Student: Which surface of acylphosphatase does this nanobody cover? Here are the sequences, each numbered sequentially rather than by an antibody scheme.

Target: MVAYRVFLSGIVQGVGFRAYTKTLAESYGLDGWVRNMPDGRVEVFVQGDKDTVWDFFKKLSEGPPLSKVELMEIRKEVIRDEERGFSVRY

Starting nanobody: QVQLVESGGGSVQAGGSLRLSCAASGNTDTILLAGWFRQAPGKEREGVAALITFSGSTYYADSVKGRFTVSLDNAKNTVYLQMNSLKPEDTALYYCAASSALRLGRDKLTQSYEYWGQGTQVTVSA

Structure prediction before any mutation:
Amino acid sequence: MVAYRVFLSGIVQGVGFRAYTKTLAESYGLDGWVRNMPDGRVEVFVQGDKDTVWDFFKKLSEGPPLSKVELMEIRKEVIRDEERGFSVRY
Amino acid sequence: QVQLVESGGGSVQAGGSLRLSCAASGNTDTILLAGWFRQAPGKEREGVAALITFSGSTYYADSVKGRFTVSLDNAKNTVYLQMNSLKPEDTALYYCAASSALRLGRDKLTQSYEYWGQGTQVTVSA
Repeated sequence: MVAYRVFLSGIVQGVGFRAYTKTLAESYGLDGWVRNMPDGRVEVFVQGDKDTVWDFFKKLSEGPPLSKVELMEIRKEVIRDEERGFSVRY
Repeated sequence: QVQLVESGGGSVQAGGSLRLSCAASGNTDTILLAGWFRQAPGKEREGVAALITFSGSTYYADSVKGRFTVSLDNAKNTVYLQMNSLKPEDTALYYCAASSALRLGRDKLTQSYEYWGQGTQVTVSA
């Protein structure tokens, strides 16, 4: 069980990235959330099995059509037991 | 903090092989990109090989393609550089590097890396 904060830069807002991320995380059974940041980045909180989270990173870095992920940064986070399911935050 | 320690350098005749190792310690589960760099006397440090940790994708300088292979052993937190068919021009101080930031769509051999080892010397005689 691991948790990460992920920051994605590039052409990542206005291209369906949050919906893509939610669908992807749900298909892996991962908990967390995704939001657009005021500075133009997408921010993800994700937690789950380590190998599953790393497979999720691979797909997340590809992004949906019309997106272009230019920079991916991660930080380790503390597990949040209250975070269940995967949601879009505003 | 991530600490990187290289080993496996030495002297070898042209045509020979060496395997370099880079042992990582500390917060290694935040590393997205690992790479090998080299610097010959009087020259700029240059990227040799890189590996994206979550995908296993690898990248090589044209001068080493087909001769060098970068790989990762996750269980040992160790990145390797297998160097075959060595040439005198491969003589350099070899550095391991790592980063928790990954620039996609950029040359992985020229992006900046956060963490660096002390280097291990490779000397190839004619």

Tutor: It covers a helix bearing the target's W54, F57, K58 and S61, the neighbouring strand from E70 to K76, and nearby V69 and Y4. CDR2 faces the helix, CDR3 follows the strand, and CDR1 reaches both. Every structure and binding outcome here is predicted, not measured.

Student: The first trial is K108L, at a CDR3 lysine with no lasting target contact. Gain, loss or no change?

Tutor: A predicted gain, so this becomes the working design. The leucine makes no lasting contact either, leaving the improvement unexplained by the interface.

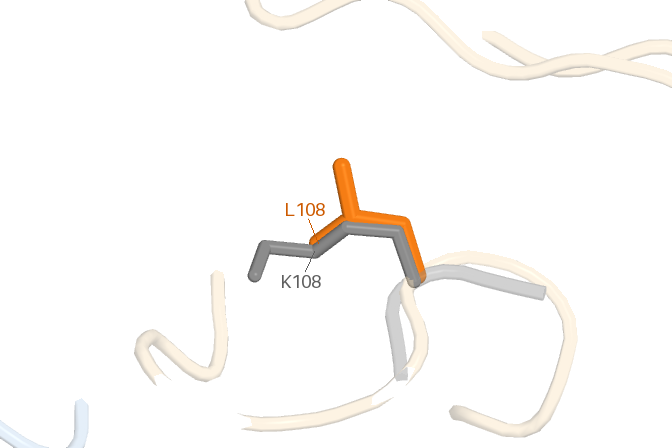
K108L, with no target residue near enough to draw; close-ups show old side chains gray, new ones orange and target residues blue. Each close-up shows one of several predicted models, with close polar atoms joined by dashes; the description keeps to bonds found in a majority of the models.

Student: In CDR3, A101 grazes the target's L71, M72 and E73, while L104 rests against its S61 and V69 and shares a backbone hydrogen bond with E70. Tell me whether A101F/L104A gains or loses affinity.

Tutor: It loses a great deal of predicted affinity. F101 meets the target's L71 and E73, and A104 keeps the backbone bond but leaves S61 and V69. Uncovering that patch may be costly, though the phenylalanine could share the blame.

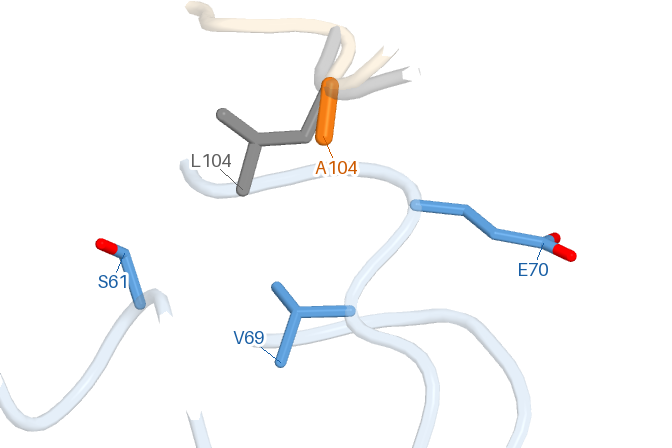
L104A beside target S61, V69 and E70.

Student: In CDR2, T53 brushes the target's W54 and S55 lies against its K58. Does T53G/S55D weaken binding?

Tutor: No, it strengthens predicted binding, and both mutations carry forward. These positions keep their partners, while the binder's L32 settles against target W54 and its F54 leaves target M72. Aspartate may complement the lysine's charge, although no salt bridge appears, or glycine may relax the loop.

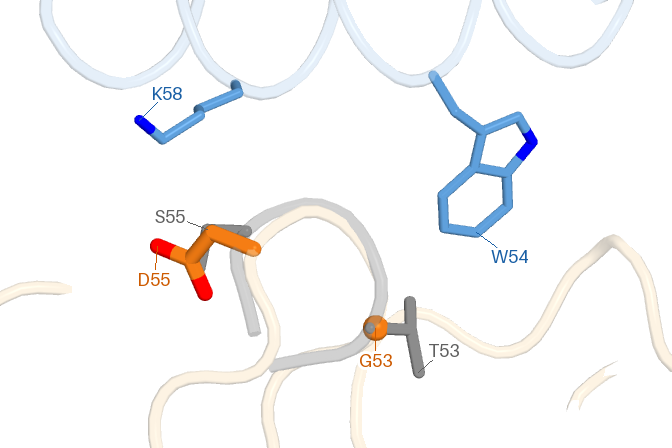
T53G/S55D beside target W54 and K58.

Student: CDR1's I31 skims target W54, CDR3's S100 bonds backbone to backbone with target I74, and L104 covers target S61 and V69. I31M/S100H/L104W: keep or toss?

Tutor: Toss; predicted binding worsens. M31 stays peripheral, H100 adds packing against target I74, and W104 spreads onto target E70, L71 and M72. However, the binder's F54 loses target S61, so the added bulk may disturb existing packing.

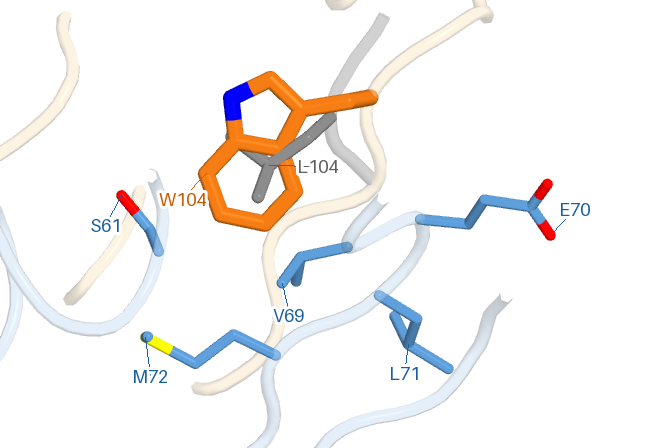
L104W among target S61, V69, E70, L71 and M72.

Student: What does L104W alone do to binding, replacing that leucine on target S61 and V69?

Tutor: It weakens binding in the model. Tryptophan makes the same broad contacts, and the binder's F54 again loses target S61. With the loop as it stands, the two rings may compete for room.

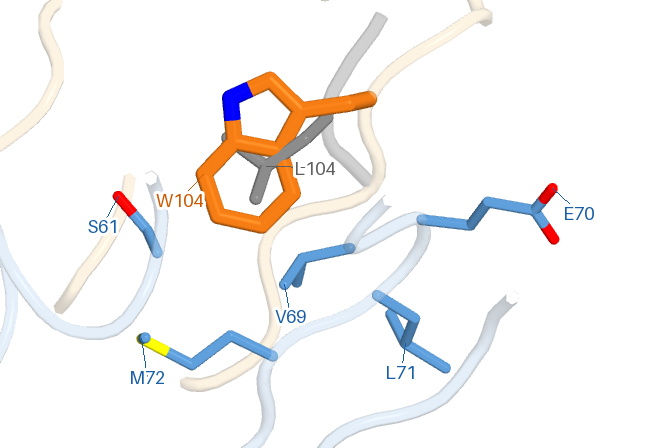
L104W alone, with target S61, V69, E70, L71 and M72.

Student: G53 lightly touches target W54, A101 skims the strand, and CDR3's L102 pairs its backbone with target M72. After G53L/A101M/L102Y, does the binder hold on more or less avidly?

Tutor: Much less avidly, the prediction says. L53 gains nothing, M101 meets target L71 and E73, and Y102 keeps the backbone bond, but the binder's F54 loses target S61. Enlarging A101 again accompanies a steep loss, suggesting limited room, though it is never tested alone.

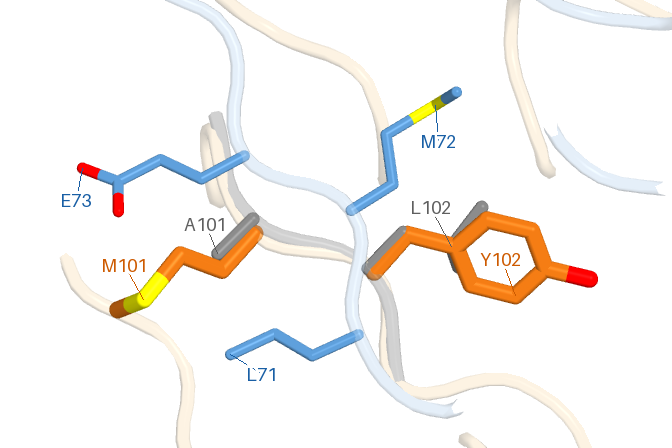
A101M/L102Y along target L71, M72 and E73.

Student: D55 sits against target K58, S100 bonds to target I74, and L104 covers target S61 and V69. Gain, loss or no change from D55E/S100F/L104K?

Tutor: A predicted loss. All keep their partners, so the contacts don't explain it. Placing a charged lysine beside the target's oily V69 is one possible cost.

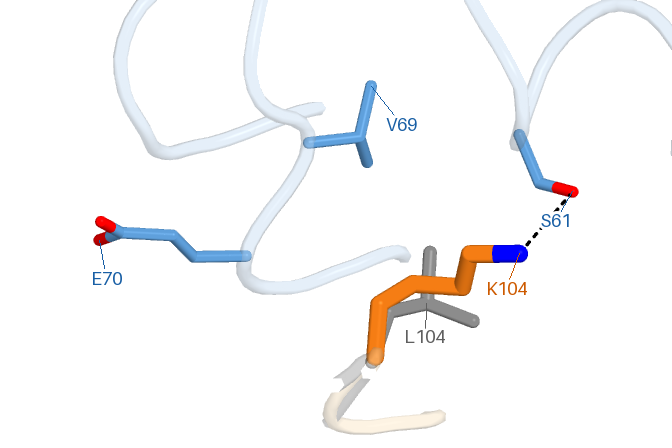
L104K near target S61, V69 and E70.

Student: Next is L104W/D107E/T110P. The leucine lies on target S61 and V69, while CDR3's D107 and T110 have no stable target contact. Does affinity rise or fall?

Tutor: Predicted affinity rises, and all three join the working design. W104 again reaches target E70, L71 and M72, but now the binder's F54 keeps target S61 and regains M72. E107 and P110 remain off the interface. Since tryptophan alone hurts, one or both may shape the loop to accommodate it; proline, for instance, restricts backbone motion.

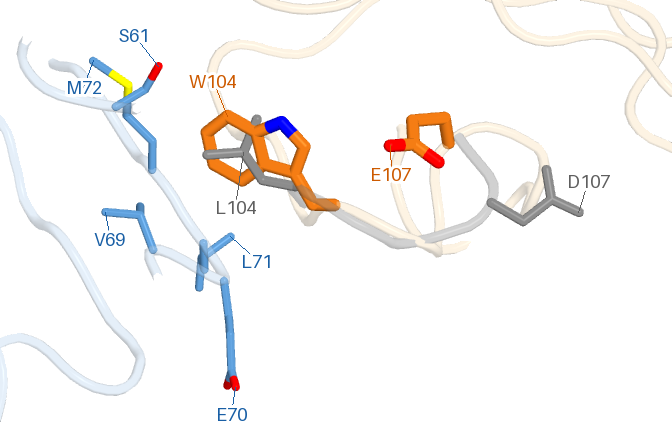
L104W/D107E with target S61, V69, E70, L71 and M72.

Student: CDR1's T30 grazes target I74 and K76, A101 skims the strand, and W104 spans target S61 and V69 through M72. Does T30I/A101S/W104L weaken binding?

Tutor: Yes, it is predicted to. I30 sits more firmly on target I74 and K76, and S101 changes little. L104 retains only target V69 and the E70 backbone bond, while the binder's F54 loses target S61 and M72. That thinner packing plausibly outweighs anything isoleucine adds.

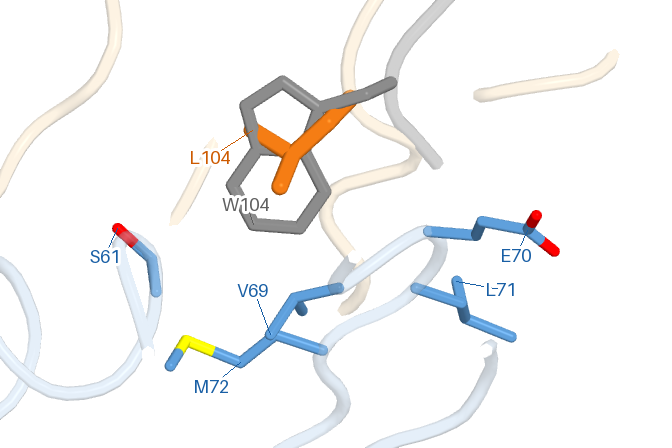
W104L against target S61, V69, E70, L71 and M72.

Student: T30 is at the fringe by target I74 and K76, and CDR3's R103 leans on target L71. T30D/R103V: keep or toss?

Tutor: Toss; predicted binding worsens sharply. The binder shifts, and D30 takes over its neighbour D29's hydrogen bond to target Y4 and salt bridge with K76. V103 moves to target E73, and L102 picks up a backbone bond with target I74. Competing aspartates or the missing arginine may pull the strand pairing out of register.

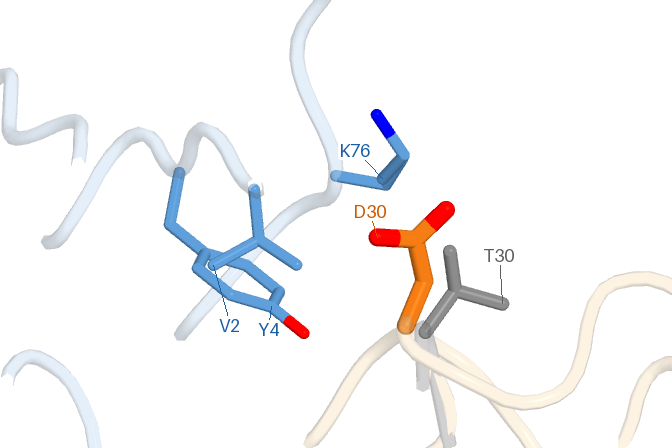
T30D near target V2, Y4 and K76, with the two binders superimposed.

Student: CDR1's L32 nestles among target W54, M72 and I74. What does L32Y do to binding?

Tutor: It greatly weakens predicted binding, and the binder can no longer be placed reliably. This hydrophobic spot between helix and strand probably has no room for a larger ring with a polar tip.

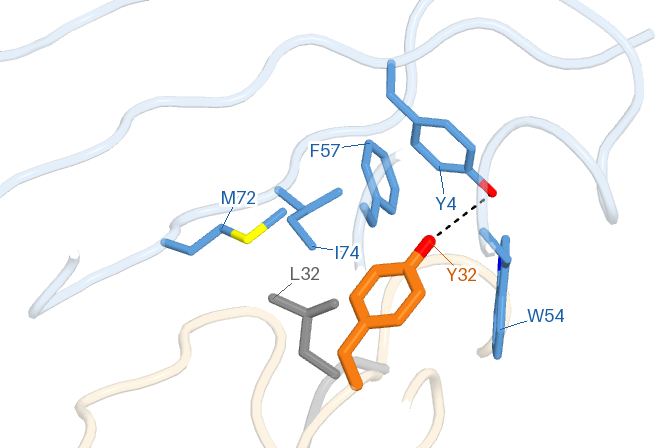
L32Y with target Y4, W54, F57, M72 and I74.

Student: I31T/L32N changes that same leucine and the isoleucine brushing target W54. More or less avid?

Tutor: Far less avid, by prediction. T31 loses touch, N32 only grazes target W54 and I74, and the binder's D29 loses its bond to target Y4. Asparagine is near leucine's size but polar, suggesting that this spot needs hydrophobicity too, though I31T may contribute.

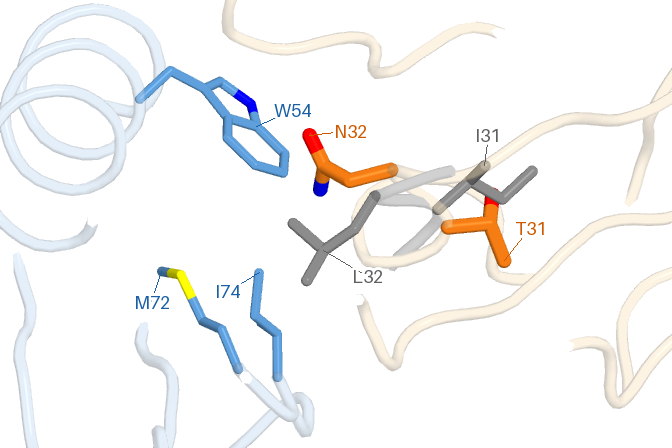
I31T/L32N beside target W54, M72 and I74.

Student: The binder's F54 lies among target W54, F57, K58, S61 and M72, and L102 pairs with M72's backbone. Gain, loss or no change from F54A/L102A?

Tutor: A large predicted loss, with the binder docking differently. A54 touches target W54 and makes a backbone hydrogen bond to K50, while A102 pairs with target I74 instead. Removing the ring probably removes an anchor, but the two mutations aren't separated.

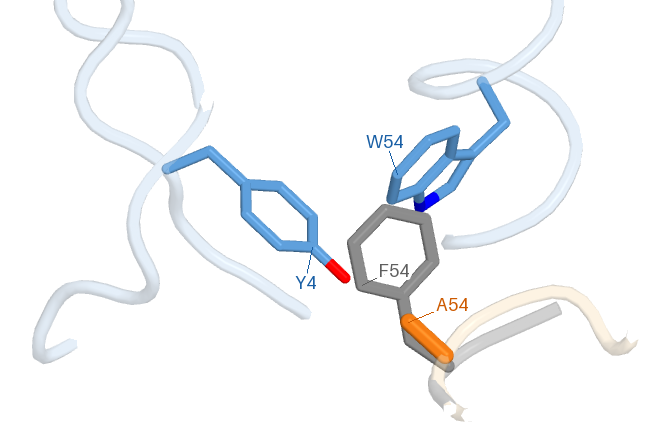
F54A near target Y4 and W54, with the two binders superimposed.

Student: Back to the leucine among target W54, M72 and I74. Tell me whether L32E gains or loses affinity.

Tutor: It loses heavily in the prediction. The binder adopts another orientation, leaving E32 just within reach of target Y4 and K76. Burying a charge among oily side chains is expensive, which likely drives it out.

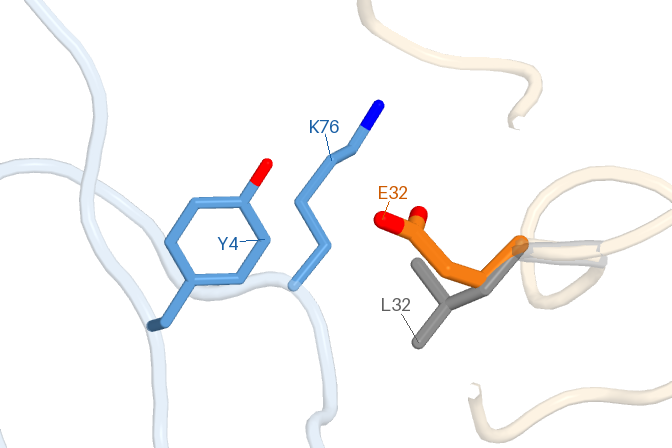
L32E near target Y4 and K76, with the two binders superimposed.

Student: L32 occupies that same spot, A101 grazes target L71 through E73, and L102 bonds to target M72. Does L32Y/A101D/L102Y weaken binding?

Tutor: Yes, severely in the model, with no trustworthy placement. L32Y does that by itself, so we learn only that the other mutations don't rescue it.

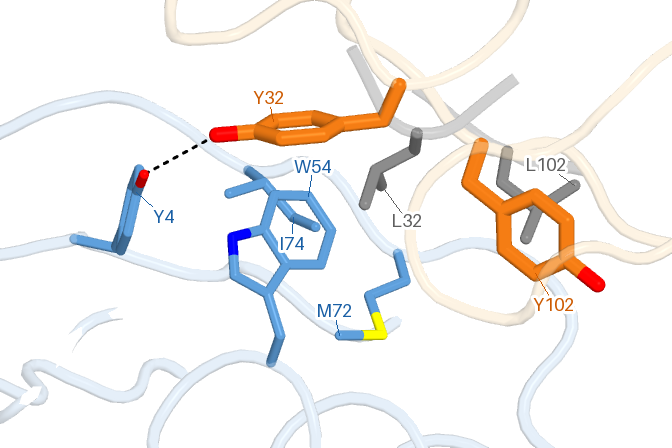
L32Y/L102Y with target Y4, W54, M72 and I74.

Student: The binder's F54 sits against the target helix and M72, while S100 and L102 bond to the backbones of target I74 and M72. F54Y/S100D/L102D: keep or toss?

Tutor: Toss; predicted binding is far worse. In a different arrangement, Y54 lands on target V2, Y4 and K76, D100 loses its backbone bond, and D102 pairs with target I74. The hydroxyl may fit poorly in the original site, or the aspartates may be repelled by a strand already carrying E70 and E73.

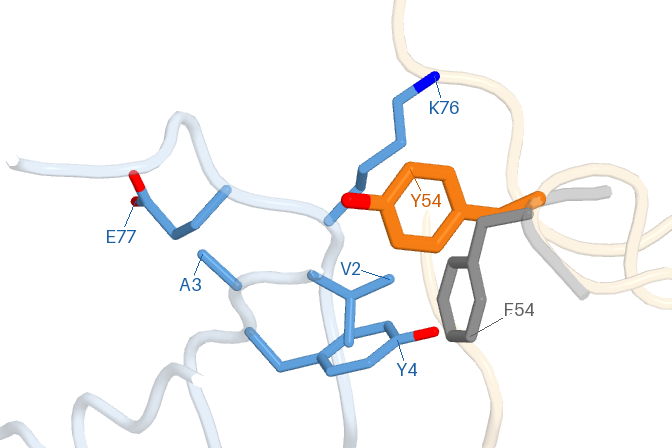
F54Y with target V2, A3, Y4, K76 and E77, with the two binders superimposed.

Student: T30 skims target I74 and K76, L32 meets target W54, M72 and I74, and R103 rests on target L71. What does T30F/L32R/R103Q do to binding?

Tutor: It drastically weakens predicted binding, leaving no dependable complex. Given the other replacements of L32, a long, charged arginine is the likeliest cause, though it isn't isolated.

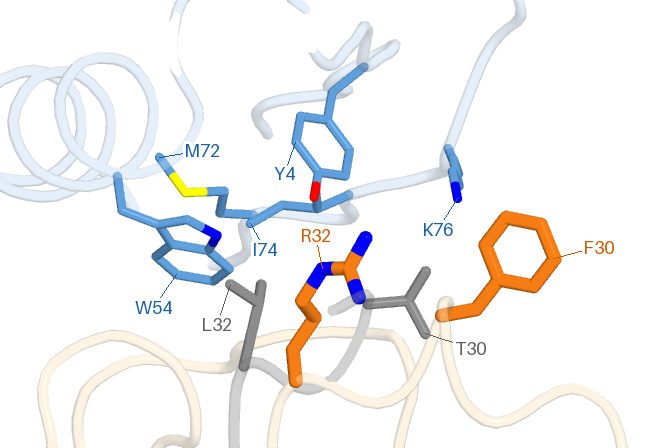
T30F/L32R with target Y4, W54, M72, I74 and K76.

Student: D29 bonds to target Y4 and forms a salt bridge with K76, I31 brushes target W54, and R103 lies on target L71. After D29P/I31P/R103E, is binding more or less avid?

Tutor: Less avid, the model suggests. P29 still touches target K76 but loses both polar links, P31 stays marginal, and E103 only skims target E70 and L71. The lost salt bridge and a new negative charge beside the acidic strand could both matter.

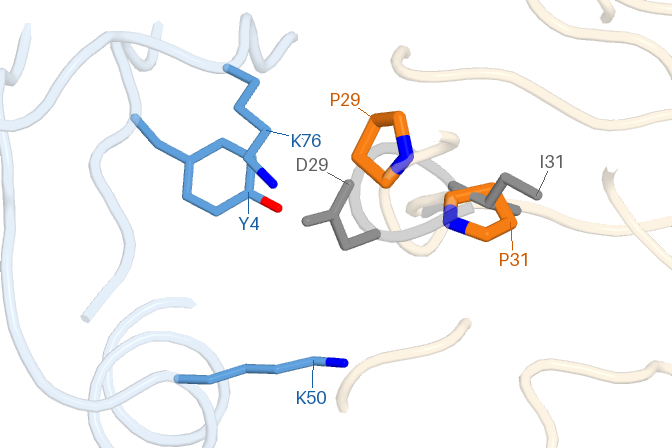
D29P/I31P near target Y4, K50 and K76.

Student: W104 covers target S61 and V69 through M72. Gain, loss or no change from W104L alone?

Tutor: A predicted loss. Leucine keeps only target V69 and the backbone bond with E70. With E107 and P110 present, tryptophan's broader coverage appears to pay, reversing the earlier preference.

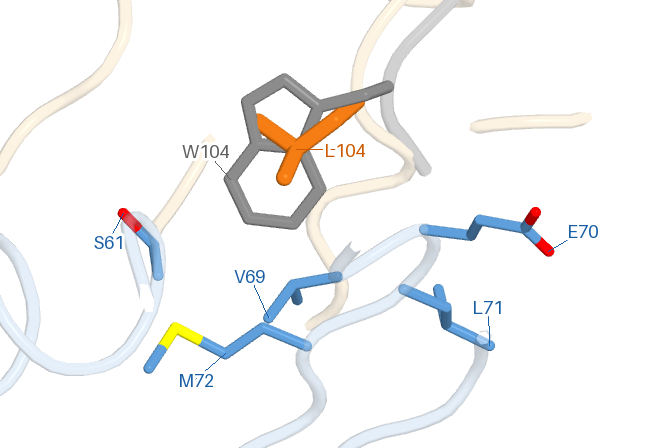
W104L alone, beside target S61, V69, E70, L71 and M72.

Student: Which design is best overall?

Tutor: The one carrying T53G/S55D/L104W/D107E/K108L/T110P. Its predicted binding is far better than the start's, with a confidently modelled interface.

Final nanobody: QVQLVESGGGSVQAGGSLRLSCAASGNTDTILLAGWFRQAPGKEREGVAALIGFDGSTYYADSVKGRFTVSLDNAKNTVYLQMNSLKPEDTALYYCAASSALRWGRELLPQSYEYWGQGTQVTVSA

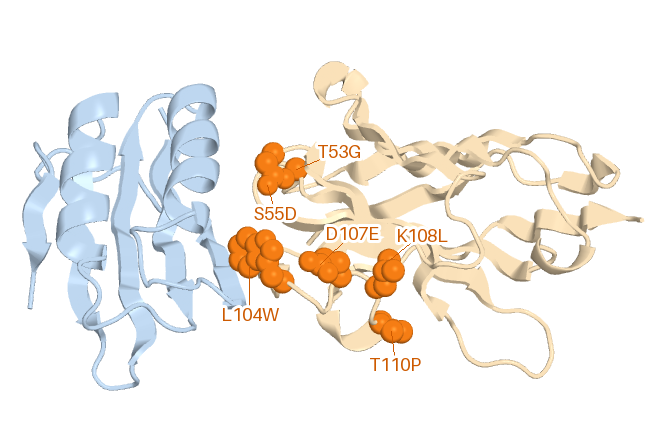
The final complex, target pale blue and binder pale orange, with side chains that differ from the start as orange spheres.

Student: So what does this target want from a binder?

Tutor: The predictions favor a hydrophobic centre: binder L32 against target W54, M72 and I74, and binder F54 between the helix and M72. The evidence is firmest for L32, since F54 only changes alongside other residues. They also favor CDR3 running along the target strand, with binder positions 100, 102 and 104 bonding backbone to backbone with I74, M72 and E70. Tryptophan is preferred at 104 only in the loop carrying E107 and P110, and leucine helps at 108, so residues off the interface matter too.

Around the rim, the best-predicted design has D29 at target K76, G53 with D55 near target K58, and R103 on target L71. The predictions argue against bulky, polar or charged replacements for L32 and, more tentatively, against replacing F54 or R103, enlarging A101, or adding acidic side chains facing the target's E70 and E73.